Minibinder design against a MerR family transcriptional regulator

The starting design was an 83-residue helical minibinder that lay with its second and third helices against the target, a MerR family transcriptional regulator from Actinomycetes. All complexes described here were modeled, and every binding outcome is a prediction drawn from those models rather than a measurement.

Target sequence: MRIGDVADKTGVSRRLLRYYEEQGLLRPTRLPNGYRQYSESDVVAVRHIRALLAAGLPTSVIAQLLHCVHDDGEQLVPSACPGMINHLRRERDRITDAITQLQGSQRALDAWLTSLAT

Starting binder sequence: GMTLEELLKALEEGIEKLENVKSIEELEIANRFSHAPGMKAYMALAEEAKKESPELFDKVDREALEALSRMGKAYRERKKALQ

The two are predicted to dock like this:
């Protein structure tokens, strides 16, 4: 199927589908005329990519997770794959570090505001 | 909330930061705080724009994805330069 058919089936814009390809999340076949050709498995992959992006996961993590999730008809369900737990743990740790840094900045601002209020 | 102008400004600031970090560790932190939040903000803004008009949706979709694409390129190029 063509990019327009995938966009219609998934609700993802043609630009966003091209962006997924640029990020290495999709690899559609190129026809001799240069047009992209997508499969039904690509439609499933697009649905997974959209859900994972909405959850705030970076594209590098999503690329690795796409081999380790399946659809139970309602939600993406993780499965055991080599290294997936380590990737999720690393992403959780990066989020924790971000929270810690933001909390430090918040405490610095609070100290300045308290000093100015007196 | 966030307007397209505010999103684009935040993405441009993230691109500039990525281009100027001096270590792989700083690069990964800068990318984590710029690209993933920017992508999420774009998705939310695009959904709101779709409700208002096809023209606004097209503008948001085009401009935000172009900036996110430039950010991805900046990350890859800086990572190669720091290796």
């Amino acid at each position: 199927m063509r990019i327009g058919d995938v966009a219609d089936k998934t609700g993802v814009s043609r630009r966003l589908l091209r962006y997924y390809e640029e990020q290495g999340l999709l690899r559609p076949t190129r026809l001799p005329n240069g047009y992209r050709q997508y499969s039904e498995s690509d439609v499933v992959a697009v649905r997974h990519i959209r859900a994972l992006l909405a959850a705030g996961l970076p594209t590098s993590v999503i690329a690795q997770l796409l081999h380790c999730v399946h659809d139970d008809g309602e939600q993406l369900v993780p499965s055991a794959c080599p290294g997936m737990i380590n990737h999720l743990r690393r992403e959780r740790d990066r989020i924790t570090d971000a929270i810690t840094q933001l909390q430090g900045s918040q405490r610095a601002l609070d100290a300045w505001l308290t000093s100015l209020a007196t | 909330g966030m307007t397209l102008e505010e999103l684009l400004k935040a993405l441009e600031e993230g691109i500039e930061k990525l281009e100027n970090v001096k270590s792989i560790e700083e690069l990964e932190i800068a990318n984590r705080f710029s690209h993933a939040p920017g992508m999420k903000a774009y998705m939310a803004l695009a959904e709101e724009a779709k409700k208002e008009s096809p023209e606004l949706f097209d503008k948001v979709d085009r401009e935000a994805l172009e900036a996110l694409s430039r950010m991805g390129k900046a990350y890859r190029e800086r990572k190669k330069a720091l290796q």

On binder helix 2, Arg32 formed a salt bridge with target Glu91, Phe33 rested on target Ala98, and His35 hydrogen-bonded to target Tyr19. Met39, Tyr42 and Met43 covered the target's Leu16, Tyr19, Leu53 and Ala54. On binder helix 3, Phe57 touched target Ser13, Asp58 and Asp61 paired with target Arg15, and Leu65, Leu68 and Ser69 gathered around target Tyr19. Each variant was made from, and compared with, the best design so far, called the incumbent.

1. R32M left predicted affinity essentially unchanged. Binder position 32 gave up its salt bridge to target Glu91 and instead lay against target Arg94 and Ile95, while binder Phe33 reached target Leu102. The added nonpolar contact may have offset the lost charge pair. The starting design remained the incumbent.

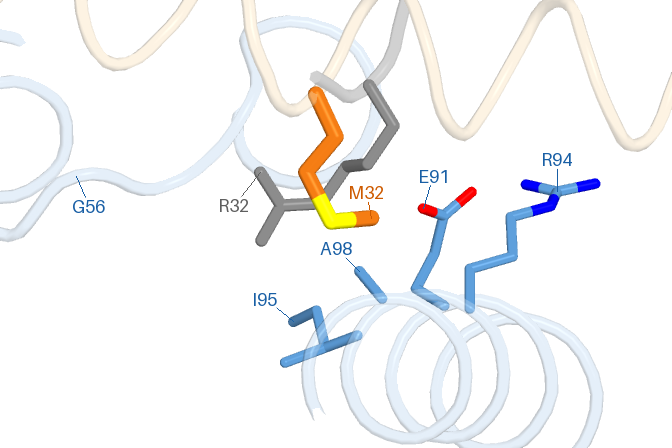
R32M with target Glu91, Arg94 and Ile95, showing the old side chain in gray, the new one in orange and target residues in blue. The close-ups each come from a single predicted structure, whose polar contacts are dashed; some don't hold up in repeat predictions, and the text doesn't count them.

2. F57D was predicted to weaken binding. The phenylalanine on binder helix 3 had leaned on target Ser13, whereas the shorter, charged aspartate found no lasting partner. A new contact between binder Met39 and target Leu16 apparently did not make up for the ring, and Phe57 was kept.

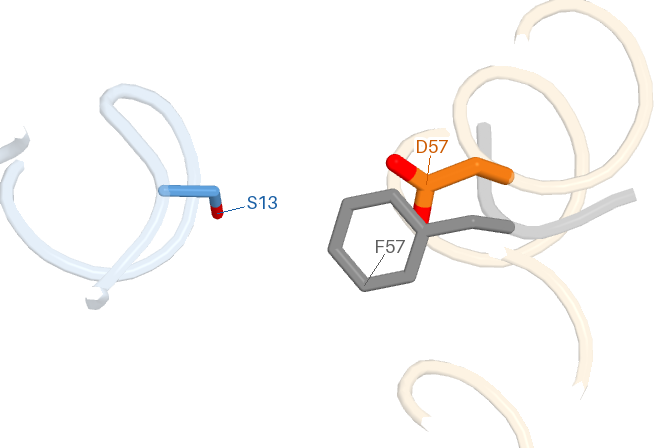
F57D beside target Ser13.

3. Y42V gave a predicted loss. Tyr42, on binder helix 2, had covered target Leu16, and valine was probably too short to reach that hydrophobic side chain. Although the same helix picked up contacts with target Pro58 and Tyr19, the substitution was dropped.

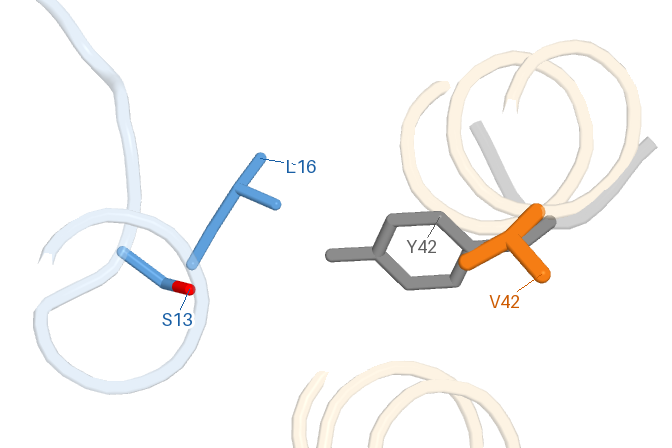
Y42V with target Ser13 and Leu16.

4. With K40H+L68Y, predicted affinity decreased. Binder Lys40 had only grazed target Ala54, and binder Leu68 had sat against target Tyr19. The variant could not be placed on the target with confidence, so its contacts offered no explanation. Neither substitution could be singled out, and neither was kept.

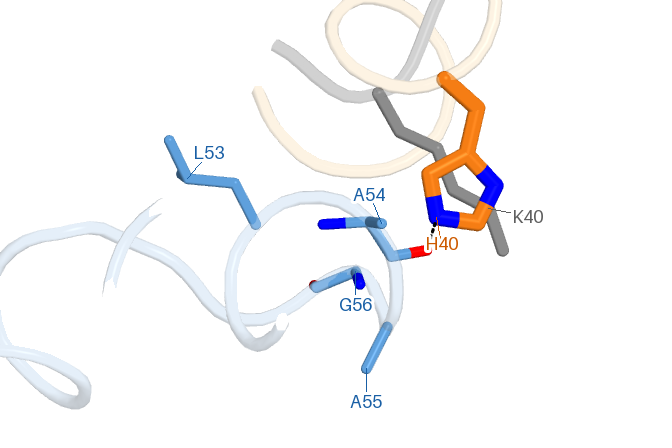
K40H near target Leu53, Ala54 and Gly56.

5. R32Y+F33L was predicted to strengthen binding. On binder helix 2, Tyr32 replaced the salt bridge to target Glu91 with a hydrogen bond and laid its ring against target Pro58, Val61, Arg94 and Ile95. Leu33 kept the contact with target Ala98 and added Leu102, and binder Ile29 also met the target. Tyrosine plausibly suited a site that was largely nonpolar but bordered by a carboxylate, although the credit belonged to the pair. This variant became the incumbent.

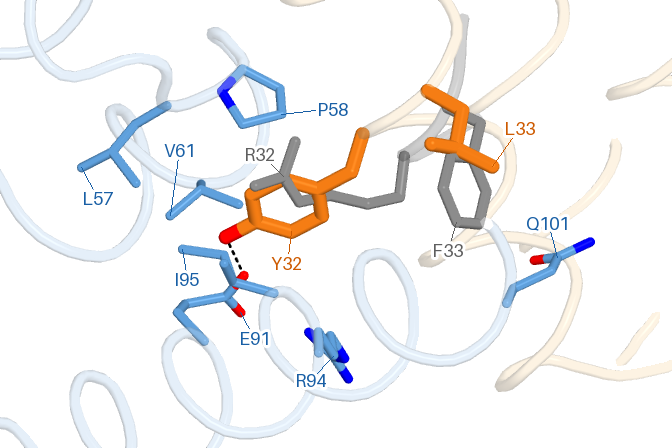
R32Y+F33L among target Pro58, Val61, Glu91, Arg94 and Ile95.

6. L65Y produced a predicted loss. Leu65, on binder helix 3, had nestled among target Arg15, Leu16 and Tyr19. Tyrosine gained a hydrogen bond to target Glu22 but let go of Leu16, and binder Ser69 no longer pressed against target Tyr19. The close fit of leucine seemed to matter more than the new polar contacts, and the incumbent stood.

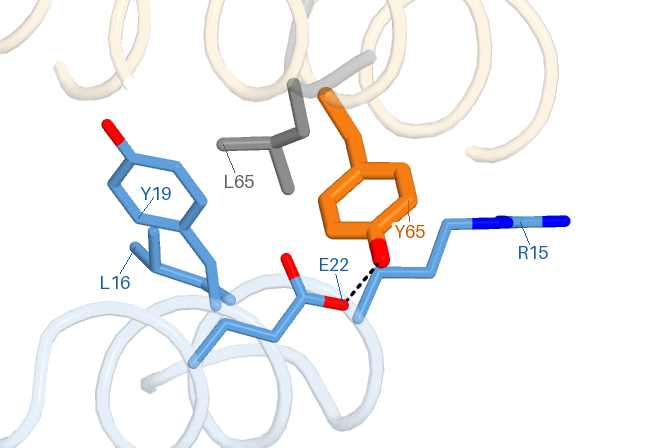
L65Y with target Arg15, Leu16, Tyr19 and Glu22.

7. G72N made no appreciable difference to predicted binding. The glycine on binder helix 3 had scarcely met target Gln23, while asparagine hydrogen-bonded to both Gln23 and Tyr19 of the target. Such bonds may only have replaced ones otherwise made with water. The substitution was not carried forward.

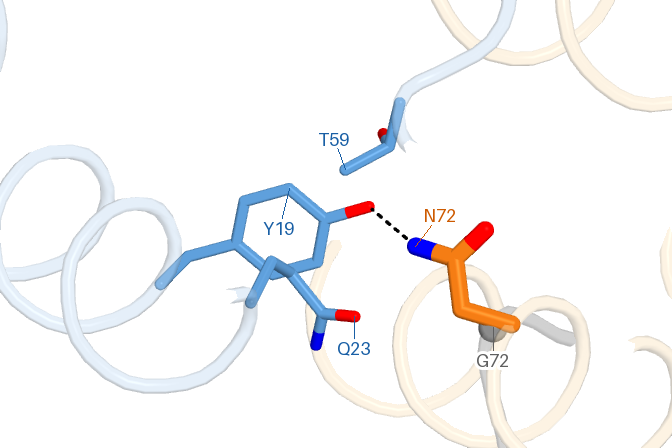
G72N near target Tyr19 and Gln23.

8. E19K brought a predicted gain. This position lay on binder helix 1, and neither glutamate nor lysine made a stable contact with the target, so the contacts did not explain the result. An effect on overall charge or on the binder's own fold was possible. E19K joined R32Y+F33L in the new incumbent.

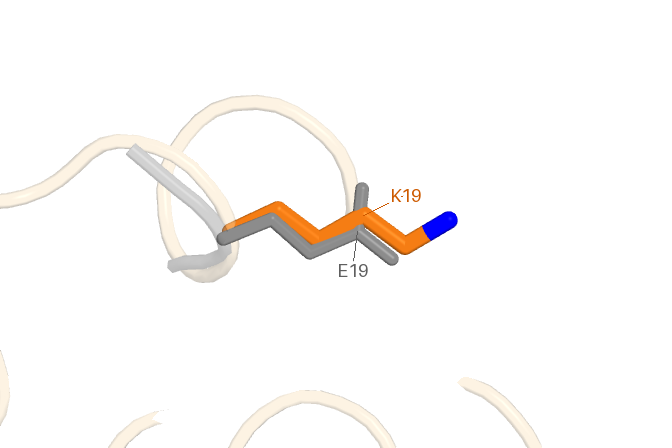
E19K, with no target residue near enough to be drawn.

9. For K40Y+L65Y, predicted affinity decreased sharply. Binder Tyr40 found no regular partner in place of the lysine's faint contact with target Ala54, and Tyr65 again traded target Leu16 for Glu22. Binder Tyr42 gained a hydrogen bond to target Ser13, but binder Phe57 and Arg76 lost target Ser13 and Gln23, respectively. L65Y had been unfavorable alone on the previous incumbent, so it probably contributed, while the share of K40Y was unclear. Both were discarded.

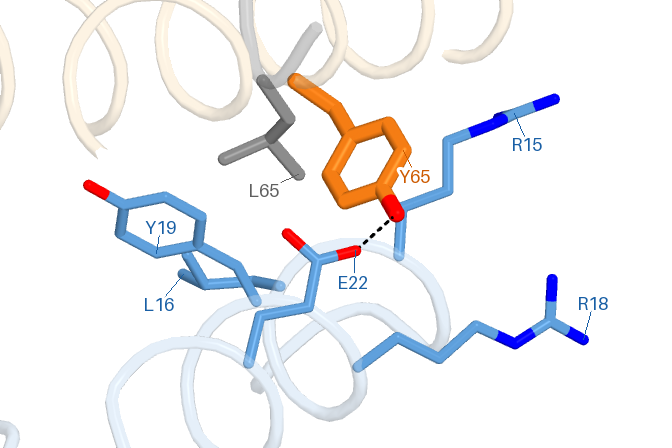
L65Y, from the K40Y+L65Y variant, with target Arg15, Leu16, Tyr19 and Glu22.

10. L65F led to a large predicted loss. Like tyrosine, phenylalanine touched target Arg15 and Tyr19 but missed Leu16. Binder Phe57, Leu68 and Arg76 also lost contacts, suggesting that a rigid ring here disturbed the seating of helix 3 along its length. Leu65 stayed.

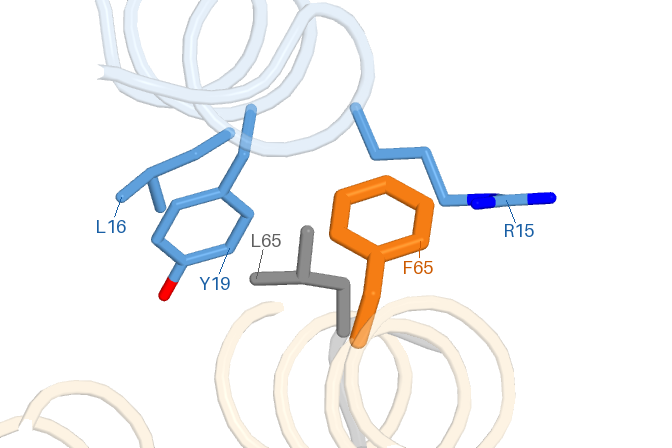
L65F with target Arg15, Leu16 and Tyr19.

11. N31M+L33K was predicted to weaken binding. On binder helix 2, Asn31 had touched target Pro58 and hydrogen-bonded to target Ser60, while Leu33 had covered target Ala98 and Leu102. Neither replacement held on to the target, and binder Ala36 lost target Pro58. Methionine lacked the amide for that hydrogen bond, and lysine brought charge to a nonpolar patch, so either could have been responsible. The pair was not retained.

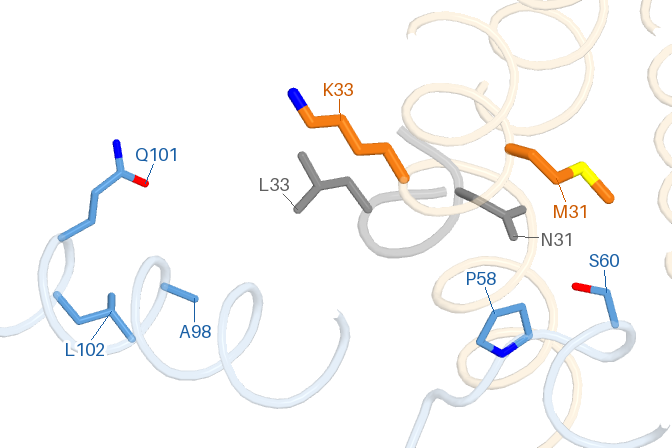
N31M+L33K with target Pro58, Ser60, Ala98 and Leu102.

12. Y32F decreased predicted affinity. Without the hydroxyl, binder residue 32 lost its hydrogen bond to target Glu91. The ring kept target Pro58 and Ile95 but shifted from Val61 and Arg94 toward Gly56 and Leu57, and binder Leu33 and Ala36 each lost a contact. The hydroxyl therefore appeared to hold the ring in position, and Tyr32 was kept.

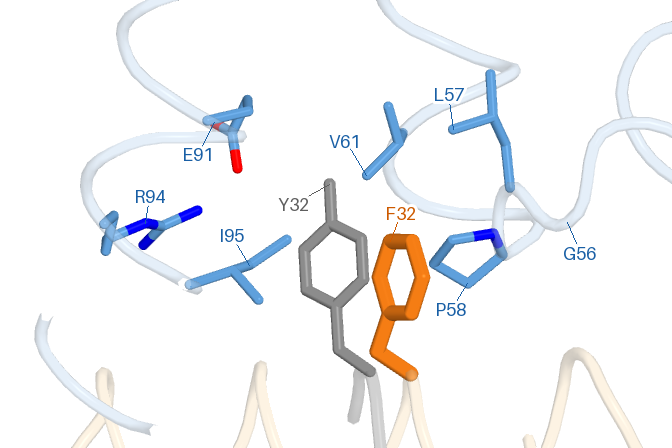
Y32F with target Gly56, Leu57, Pro58, Glu91 and Ile95.

13. H35L was predicted to weaken binding greatly. His35, on binder helix 2, had hydrogen-bonded to target Tyr19 while lying against target Pro58 and Thr59. No reliable binding arrangement emerged for the variant. Leucine's side chain cannot form hydrogen bonds, which suggested that this position needed a polar group. The incumbent was unchanged.

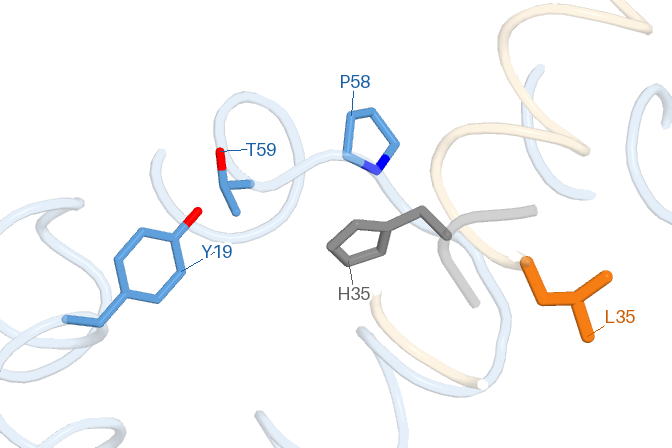
H35L with target Tyr19, Pro58 and Thr59.

14. L65D+S69R gave a large predicted loss. The pair removed binder Leu65 from its site among target Arg15, Leu16 and Tyr19, along with the hydrogen bond from binder Ser69 to target Glu22. Each new charge might have paired with an opposite one nearby, yet the modeled placement was uncertain and could not show which substitution was responsible. Both were dropped.

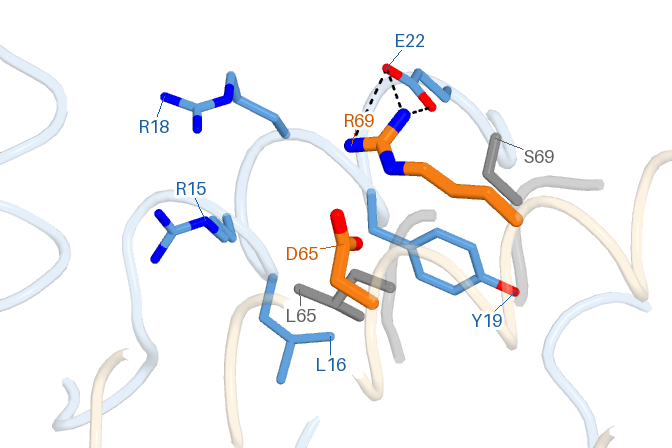
L65D+S69R with target Arg15, Leu16, Tyr19 and Glu22.

15. With L65D alone, predicted affinity decreased steeply, and the binder's position was again uncertain. This substitution was thus sufficient for a large loss without S69R. Despite the nearby target Arg15, a short carboxylate was probably a poor match for the surface of target Leu16 and Tyr19 that leucine had covered. The incumbent was retained.

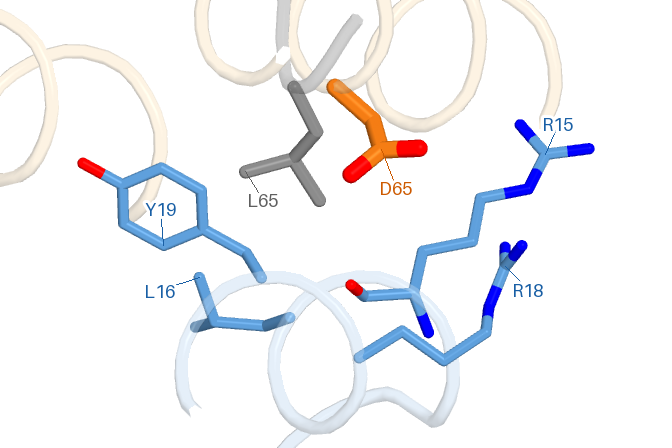
L65D with target Arg15, Leu16 and Tyr19.

16. L65M resulted in a predicted loss. Methionine kept the contacts with target Arg15, Leu16 and Tyr19, but binder Leu68 came away from target Tyr19, while binder Met39 gained target Leu16. Hydrophobicity alone was apparently insufficient, and leucine's compact, branched shape may have fitted better than a flexible chain. Leu65 remained.

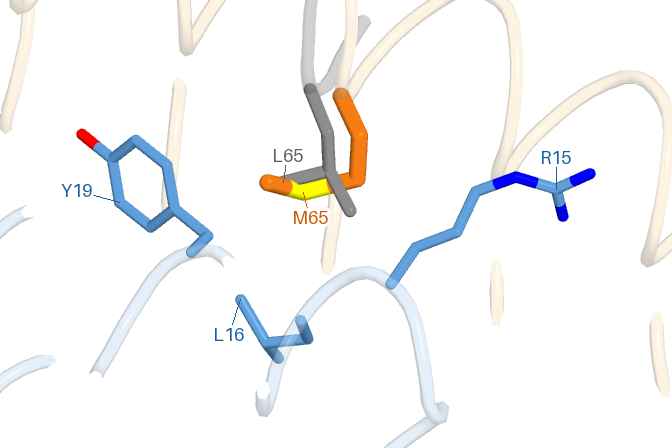
L65M with target Arg15, Leu16 and Tyr19.

17. H35Q increased predicted affinity. Glutamine at binder position 35 kept the hydrogen bond to target Tyr19 and exchanged histidine's packing against target Pro58 and Thr59 for a hydrogen bond to the Thr59 backbone. Its amide seemed well suited to bridging these two parts of the target, consistent with the loss predicted for leucine. This variant became the incumbent.

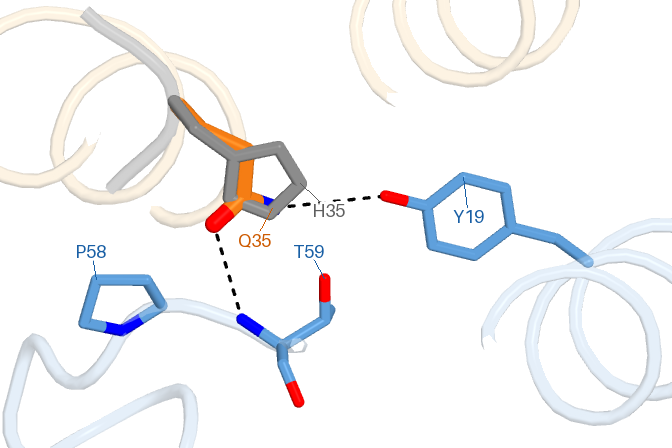
H35Q with target Tyr19, Pro58 and Thr59.

The best design overall carried E19K+R32Y+F33L+H35Q. It was predicted to bind much more strongly than the starting design, and its interface was modeled with confidence.

Final binder sequence: GMTLEELLKALEEGIEKLKNVKSIEELEIANYLSQAPGMKAYMALAEEAKKESPELFDKVDREALEALSRMGKAYRERKKALQ

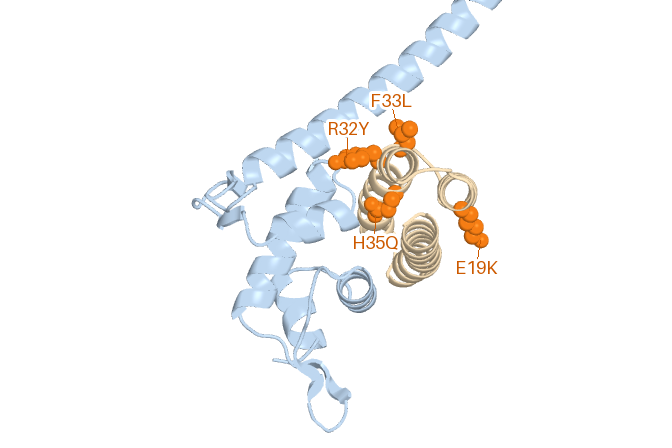
The whole final complex, with the target in pale blue, the binder in pale orange and the side chains that differ from the start as orange spheres.

On binder helix 2, the predictions favored tyrosine at position 32, with its ring on the target's Pro58, Val61, Arg94 and Ile95 and its hydroxyl on Glu91. They favored glutamine at 35, linking target Tyr19 to the Thr59 backbone, and a side chain at 42 large enough to cover target Leu16. Asn31 at target Ser60 and a nonpolar Leu33 at target Ala98 were also preferred, though these positions were only changed in pairs.

On binder helix 3, the predictions favored phenylalanine over aspartate at 57 and, most consistently, leucine at 65 against target Arg15, Leu16 and Tyr19. The salt bridges from binder Asp58 and Asp61 to target Arg15 persisted but were not tested. Away from the interface, lysine was preferred at binder position 19 for reasons that remained unclear. The predictions argued against an aromatic ring, aspartate or methionine at binder position 65, leucine at 35 and removal of the Tyr32 hydroxyl, while extra hydrogen bonds from position 72 brought no expected benefit.